# A nanobody against a Coprococcus XRE family regulator

The target was an XRE family transcriptional regulator from Coprococcus, possibly a single domain of it.

Target sequence: MNSVIIGQRIKDARKSMNLTQKELGYLIYADGKYISRLENGGSLPSLKRLVLLSRVLNRTCDYFIWDIDVMEEDVTPREEIVIRDEQERKLLQLWREIC

Starting nanobody: QVQLQESGGGLVQAGGSLTLSCAVSGLTSSIEAVGWFRQAPGKEREFVAAIIVIIGKTYYTDSVKGRFTISRDNAKNTVFLQMNSLKPEDTAVYYCAASTLRLGAWIQDPSLWSYWGQGTQVTVSS

Predicted complex (target, then binder):
Amino acid sequence: MNSVIIGQRIKDARKSMNLTQKELGYLIYADGKYISRLENGGSLPSLKRLVLLSRVLNRTCDYFIWDIDVMEEDVTPREEIVIRDEQERKLLQLWREIC
Amino acid sequence: QVQLQESGGGLVQAGGSLTLSCAVSGLTSSIEAVGWFRQAPGKEREFVAAIIVIIGKTYYTDSVKGRFTISRDNAKNTVFLQMNSLKPEDTAVYYCAASTLRLGAWIQDPSLWSYWGQGTQVTVSS
Repeated sequence: MNSVIIGQRIKDARKSMNLTQKELGYLIYADGKYISRLENGGSLPSLKRLVLLSRVLNRTCDYFIWDIDVMEEDVTPREEIVIRDEQERKLLQLWREIC
Repeated sequence: QVQLQESGGGLVQAGGSLTLSCAVSGLTSSIEAVGWFRQAPGKEREFVAAIIVIIGKTYYTDSVKGRFTISRDNAKNTVFLQMNSLKPEDTAVYYCAASTLRLGAWIQDPSLWSYWGQGTQVTVSS
């Protein structure tokens, strides 16, 4: 799942800087629950939050989205969320174009 | 509209201690971090330590870890740098600085700090 992969990359970068989820949340104008949700693949960051993560963690946006297929369908079967998958695909594609 | 005033510098023997103070005044509600930089003669200004005001997280450059401690007195808008086990290489002008940004990995970059004090001399004799 793209959101799980991105979440793991956020977690790895956070740990490399010795930040707690609360501390990272503060630095990007969010909270620790939001960081936990991102790291577990429960959501994708907005463009604003992705830019803040990139700055705070000193990683390019590409670090988070490298080698993911923005055209790839989510391999997890979640039929009721076809619209959600489409929105996620559009968001990831925008990130690649901006980043 | 934010003013920083350092105090506590001076001459000290190697192995000694000093406490620097930075009084922060003016429009302080926008300040996200307060820190210390130092500049030795002929060298560039370098990061020493910082504290993130709201969350209290501290950062130190490697050469001062275990010897220097940054702290803050919220009631007085004062930030302190306790310097222990001083060495001649700690000799420098020490500047208090403040930033309006949540800096994270970029905390050591002086160009991202908006407000600066006038500096206080610390001299460590051998």

Nothing was measured experimentally; all structures and binding effects are computational predictions. Numbering is sequential along each chain, with no antibody scheme.

The starting design gathered all three CDRs around the target's Y26. E32 of CDR1 hydrogen-bonded to this tyrosine, while I52, I54 and I55 of CDR2 lay against it. The binder's K57 formed a salt bridge with target E23 and a hydrogen bond to the N18 backbone. From CDR3, R102 rested on target Y26, L27 and Y29, while A105 and W106 hydrogen-bonded to the backbone of target V56 and R55, respectively.

## 1. L112E

The L112E mutant was expected to bind more avidly than the starting design, and became the current lead. The leucine, in CDR3, had made no lasting contact with the target. Glutamate formed a salt bridge with target R55, suggesting that an acid here could exploit a previously unpaired charge.

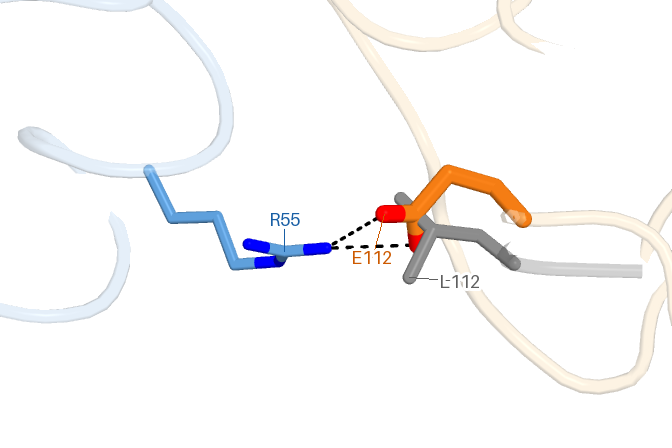
L112E beside target R55, with the old side chain gray, the new one orange and target residues blue. Throughout, dashed lines are the polar contacts of just the one model drawn; the description keeps to bonds found in a majority of the models.

## 2. Y59R, G104P and E112S

The variant with Y59R, G104P and E112S was dropped, with far worse predicted binding. It could not be placed reliably on the target. In the lead, Y59 of CDR2 grazed target L19, and G104 of CDR3 lay lightly against target M17, L27 and V56. Proline restricts the backbone and serine cannot form the salt bridge with R55, but no edit could be blamed individually.

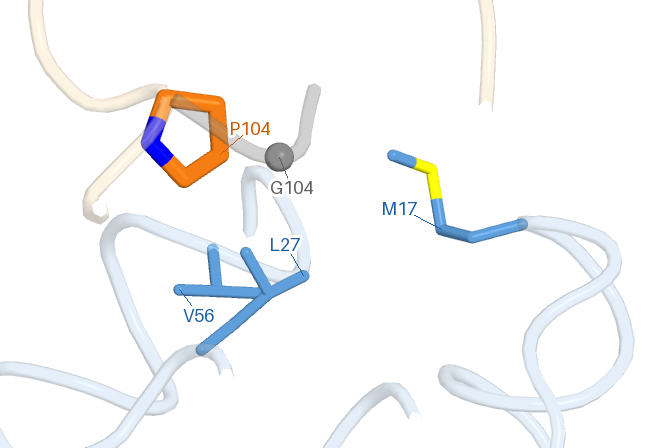
G104P with target M17, L27 and V56.

## 3. Y59R and G104E

The binder with Y59R and G104E was predicted to underperform the current lead by a wide margin. Its placement was uncertain even with E112 retained. Both edits brought charge to hydrophobic parts of the target, where shedding water would probably be costly.

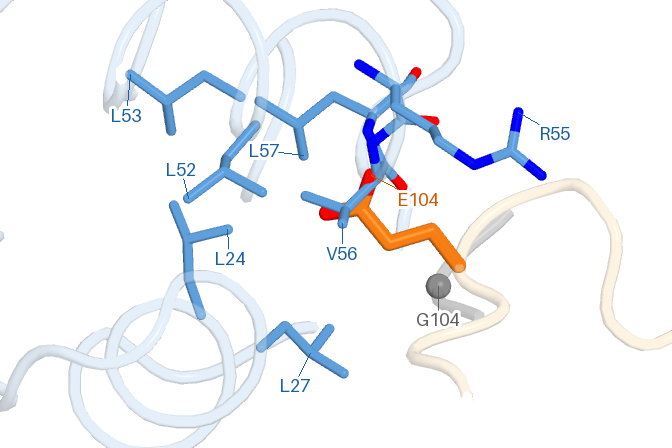
G104E laid onto the earlier pose, with target L24, L27, L52, L53, R55, V56 and L57.

## 4. A33D

The A33D mutant was expected to bind far less avidly than the current lead. No dependable binding mode emerged, although this CDR1 alanine had no regular contact with the target. The contacts offer no explanation; aspartate may have disturbed the nanobody's own loop packing.

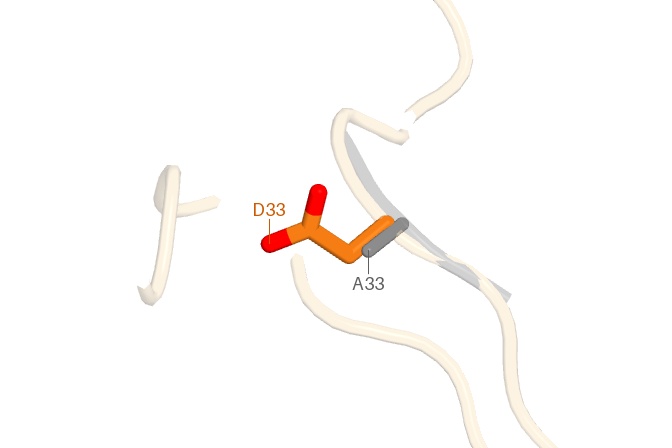
A33D laid onto the earlier pose, with no target residue close enough to draw.

## 5. G104M

The G104M variant was discarded, its predicted binding much weaker. The complex could no longer be modelled with confidence. Methionine should suit the chemistry of target M17, L27 and V56, so the likelier problem was a lack of room, or a backbone shape that needed glycine.

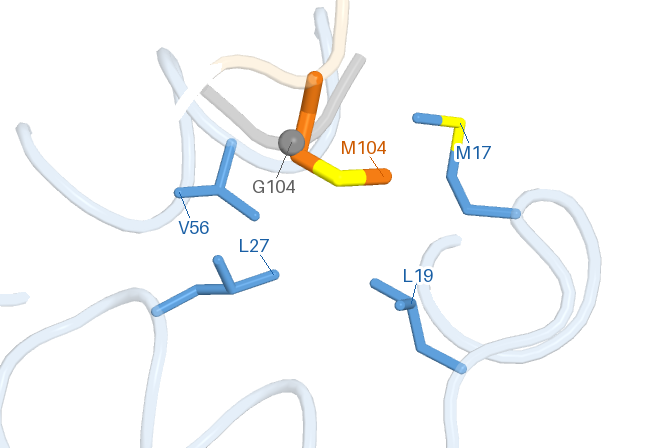
G104M with target M17, L19, L27 and V56.

## 6. I54Q and Y59W

The binder with I54Q and Y59W was predicted to outbind the current lead, and replaced it. Glutamine lay against target Y26, as isoleucine had. Tryptophan settled onto target L19, which tyrosine had only brushed. The larger ring plausibly covered more hydrophobic surface, though the two edits were not tested apart.

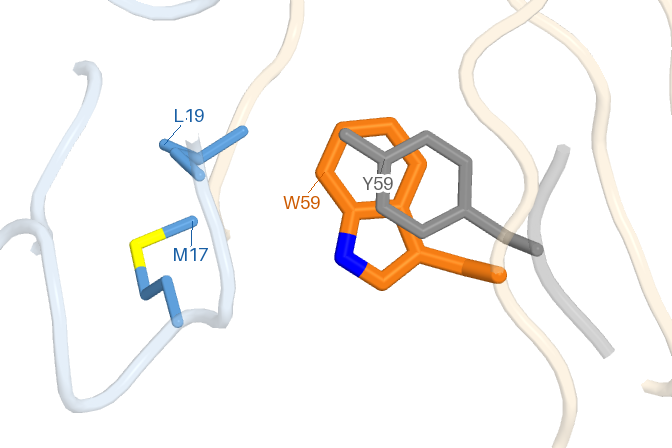
Y59W with target M17 and L19.

## 7. I52V, S111G and W113Y

The mutant carrying I52V, S111G and W113Y was expected to bind more avidly than the current lead, and all three edits were carried forward. Isoleucine had touched target Y26, whereas the smaller valine met both Y26 and L27, perhaps through a closer fit. CDR3 positions 111 and 113 made no persistent target contact before or after, but an indirect contribution could not be excluded.

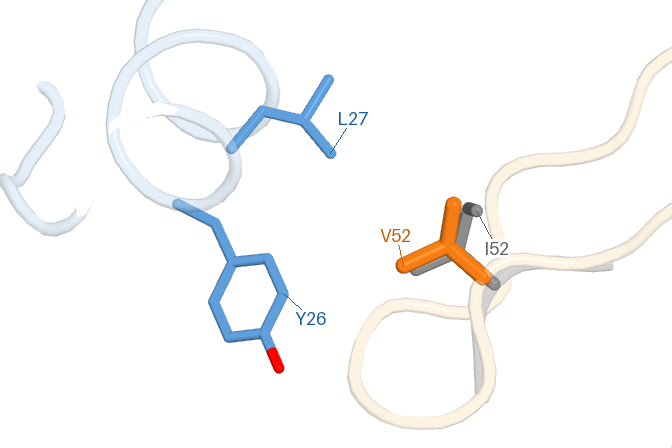
I52V with target Y26 and L27.

## 8. E32D

The E32D variant brought no appreciable gain or loss in predicted binding and was not adopted. The shorter acid kept the hydrogen bond to target Y26 and also rested against that residue, while the binder's V52 lost touch with target L27. These changes may have offset each other.

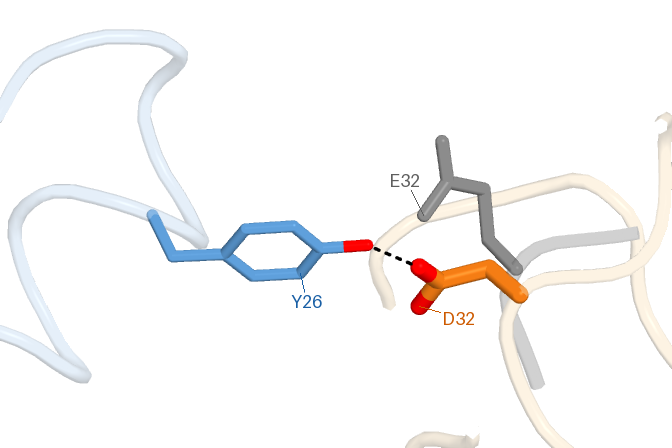
E32D with target Y26.

## 9. V52T

The binder with V52T was predicted to underperform the current lead. Threonine still met target Y26 but no longer L27. It resembles valine in shape, with a hydroxyl replacing one methyl, so this spot appeared to prefer a wholly nonpolar side chain.

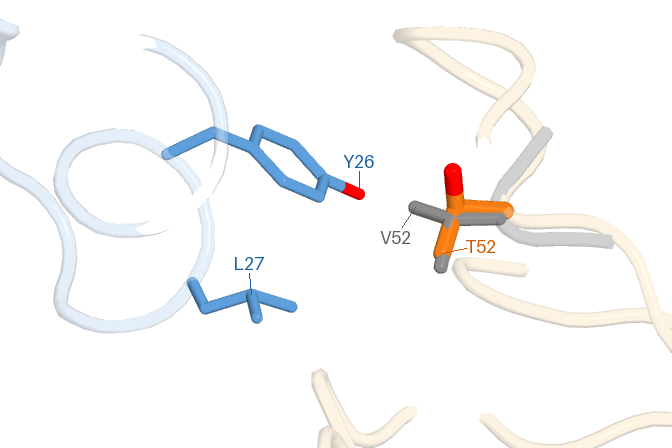
V52T with target Y26 and L27.

## 10. Q54L and A105Y

The mutant with Q54L and A105Y was expected to bind about as well as the current lead, which stayed in place. Leucine lay on target Y26 as glutamine had. Tyrosine kept alanine's contacts with target M17 and N58, along with the backbone hydrogen bond to V56. That bond needs no particular side chain, which may explain why the bulkier residue was tolerated.

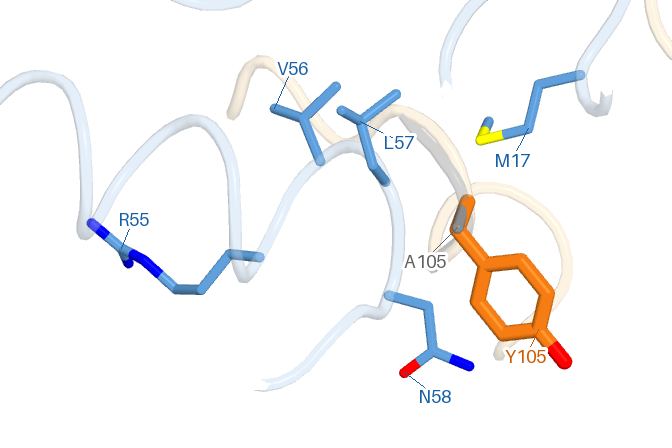
A105Y with target M17, R55, V56, L57 and N58.

## 11. I55L, R102I and G104T

The variant with I55L, R102I and G104T was rejected, with far poorer predicted binding. It had no reliable position on the target. In the lead, I55 lay across target E23 and Y26, and R102 donated a hydrogen bond to the Y26 backbone, which an isoleucine side chain cannot do. Given the G104M result, replacing the glycine might alone have been enough.

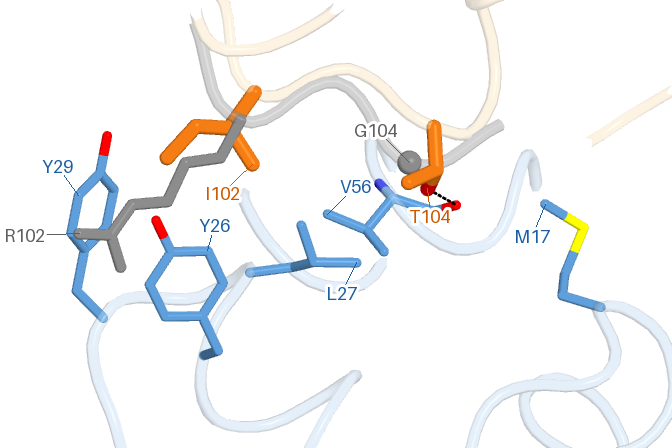
R102I and G104T with target M17, Y26, L27, Y29 and V56.

## 12. K57D

The binder with K57D was predicted to fall far short of the current lead. Its orientation on the target was left unresolved. Lysine had paired with target E23, hydrogen-bonded to the N18 backbone and lain along L19. Aspartate is short and negative, so it probably forfeited these interactions and repelled E23.

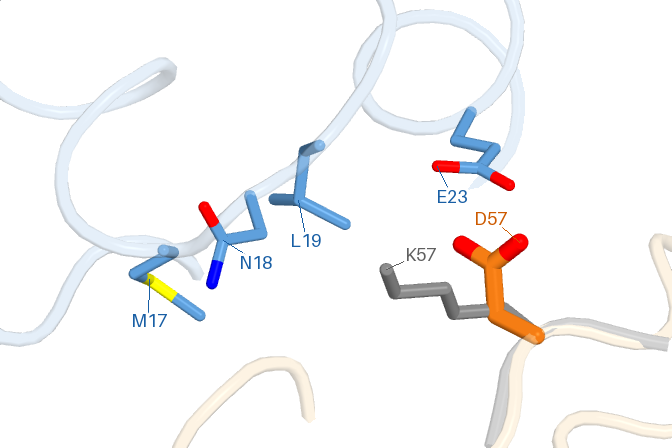
K57D laid onto the earlier pose, with target M17, N18, L19 and E23.

## 13. R102L and A105G

The mutant with R102L and A105G was expected to bind much less avidly than the current lead. Leucine still covered target Y26, L27 and Y29 but lacked arginine's hydrogen bond to the Y26 backbone. Glycine kept the backbone bond to target V56 while giving up M17 and N58, and the binder's V52 parted from Y26. Either edit, or both, could have been responsible.

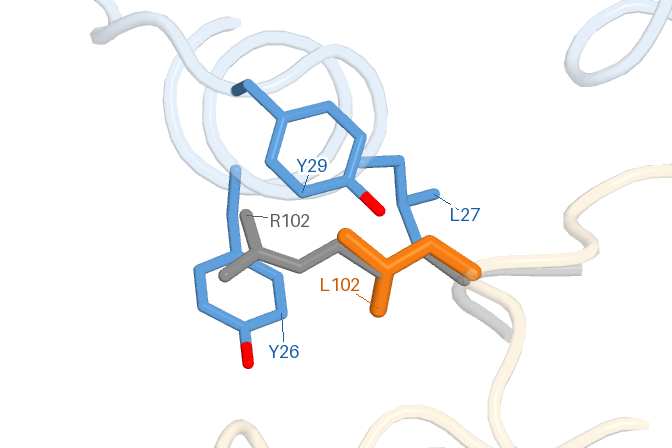
R102L with target Y26, L27 and Y29.

## 14. L103V

The L103V variant was set aside, with weaker predicted binding. This CDR3 leucine had skimmed target R55 and V56, whereas valine only skimmed L27. Such faint contacts explain little, though leucine may have helped shape the loop.

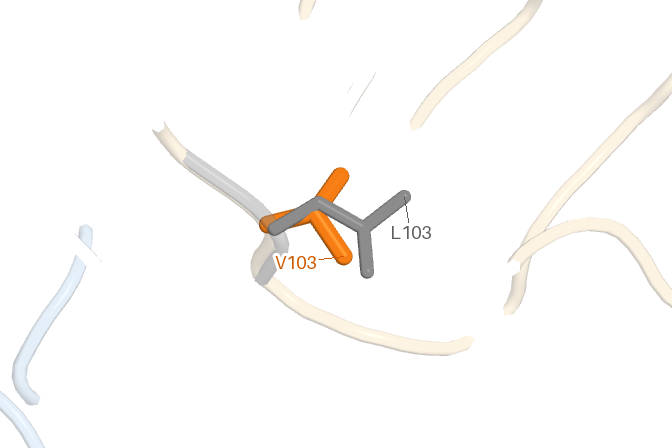
L103V, with no target residue close enough to draw.

## 15. L103D and G104S

The binder with L103D and G104S was predicted to trail the current lead badly. Aspartate gained a salt bridge with target R55 and contact with target L52, but serine lost glycine's light contacts. The binder's W59 left target L19, and A105, though now resting on target V56, lost its backbone bond to that residue and its contact with M17. The new ion pair apparently could not repay this wider rearrangement.

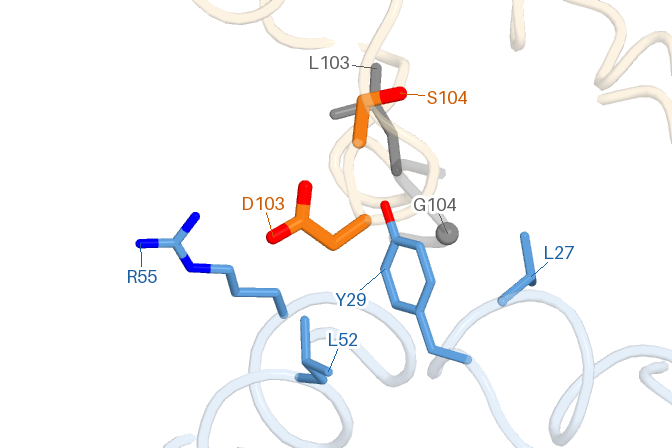
L103D and G104S, with the old binder laid onto the new pose, beside target L27, Y29, L52 and R55.

## 16. I55H

The I55H mutant was expected to bind far less avidly than the current lead. No convincing arrangement of the complex was found. Isoleucine had fitted against target E23 and Y26, and a flat, more polar ring presumably could not reproduce that fit.

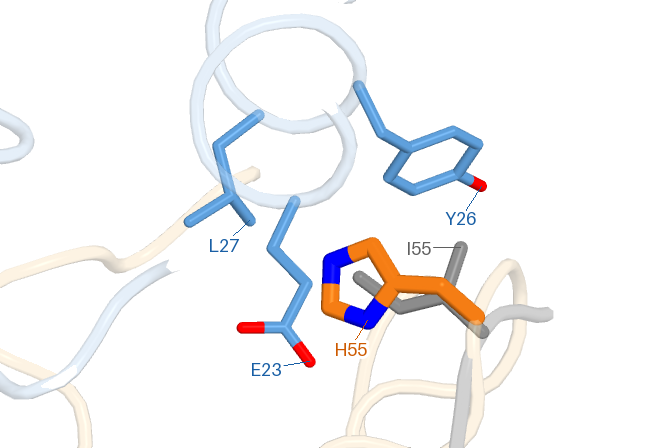
I55H laid onto the earlier pose, with target E23, Y26 and L27.

## 17. I55Y, W59F and R102L

The variant with I55Y, W59F and R102L was dropped, its predicted binding far worse. Its placement was again uncertain. The edits put another ring beside target E23 and Y26, shrank the ring over L19 and removed the donor to the Y26 backbone. Their effects could not be separated.

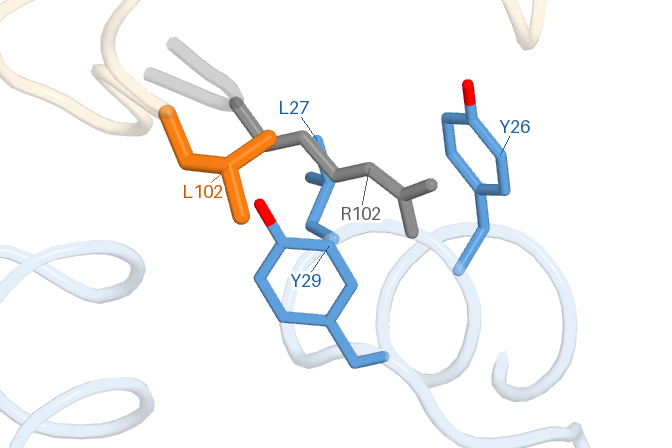
R102L with target Y26, L27 and Y29.

## 18. Q54I, K57N and R102F

The binder with Q54I, K57N and R102F was predicted to underperform the current lead severely. It found no well-defined binding mode. Isoleucine at 54 had been tolerated in the starting design, so the likelier causes were the loss of lysine's charge opposite target E23 and of arginine's bond to the Y26 backbone.

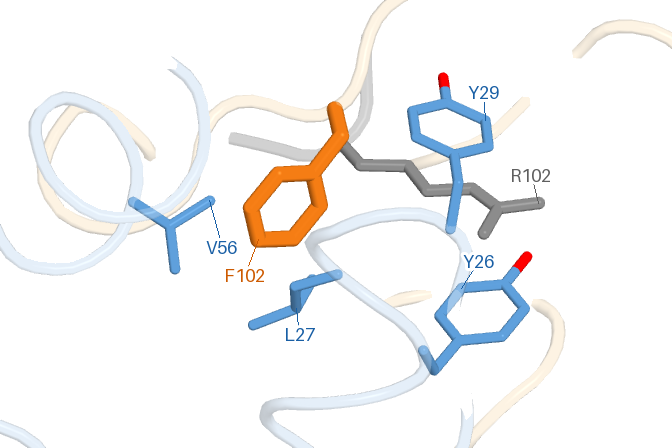
R102F laid onto the earlier pose, with target Y26, L27, Y29 and V56.

## The final design

The best design was variant 7, which combined I52V, I54Q, Y59W, S111G, L112E and W113Y.

Final sequence: QVQLQESGGGLVQAGGSLTLSCAVSGLTSSIEAVGWFRQAPGKEREFVAAIVVQIGKTWYTDSVKGRFTISRDNAKNTVFLQMNSLKPEDTAVYYCAASTLRLGAWIQDPGEYSYWGQGTQVTVSS

It was predicted to bind far better than the starting design, with a confidently modelled interface. The early salt bridge from E112 to target R55 was not among its final contacts, so that pairing may be dispensable.

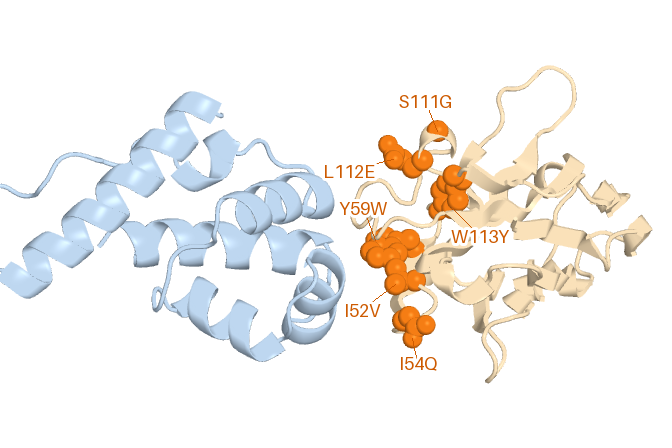
The final complex, with the target pale blue, the binder pale orange and side chains that differ from the start as orange spheres.

## What this target wants from a binder

The predictions favored a close fit around target Y26: an acid of either length at binder position 32, nonpolar valine at 52, isoleucine at 55 and arginine at 102. Every variant lacking that arginine fared far worse, although each carried other edits too. Lysine at 57 suited target E23, and tryptophan at 59 appeared to suit L19.

In CDR3, they favored leucine at 103 and glycine at 104, with A105 and W106 hydrogen-bonded to the target backbone at V56 and R55. W106 itself was never varied. Position 54 accepted polar or aliphatic side chains, and 105 tolerated tyrosine.

The predictions argued against any side chain at 104, an acid at 33 or 57, a ring at 55, a hydroxyl at 52, and new salt bridges gained at the expense of the existing fit.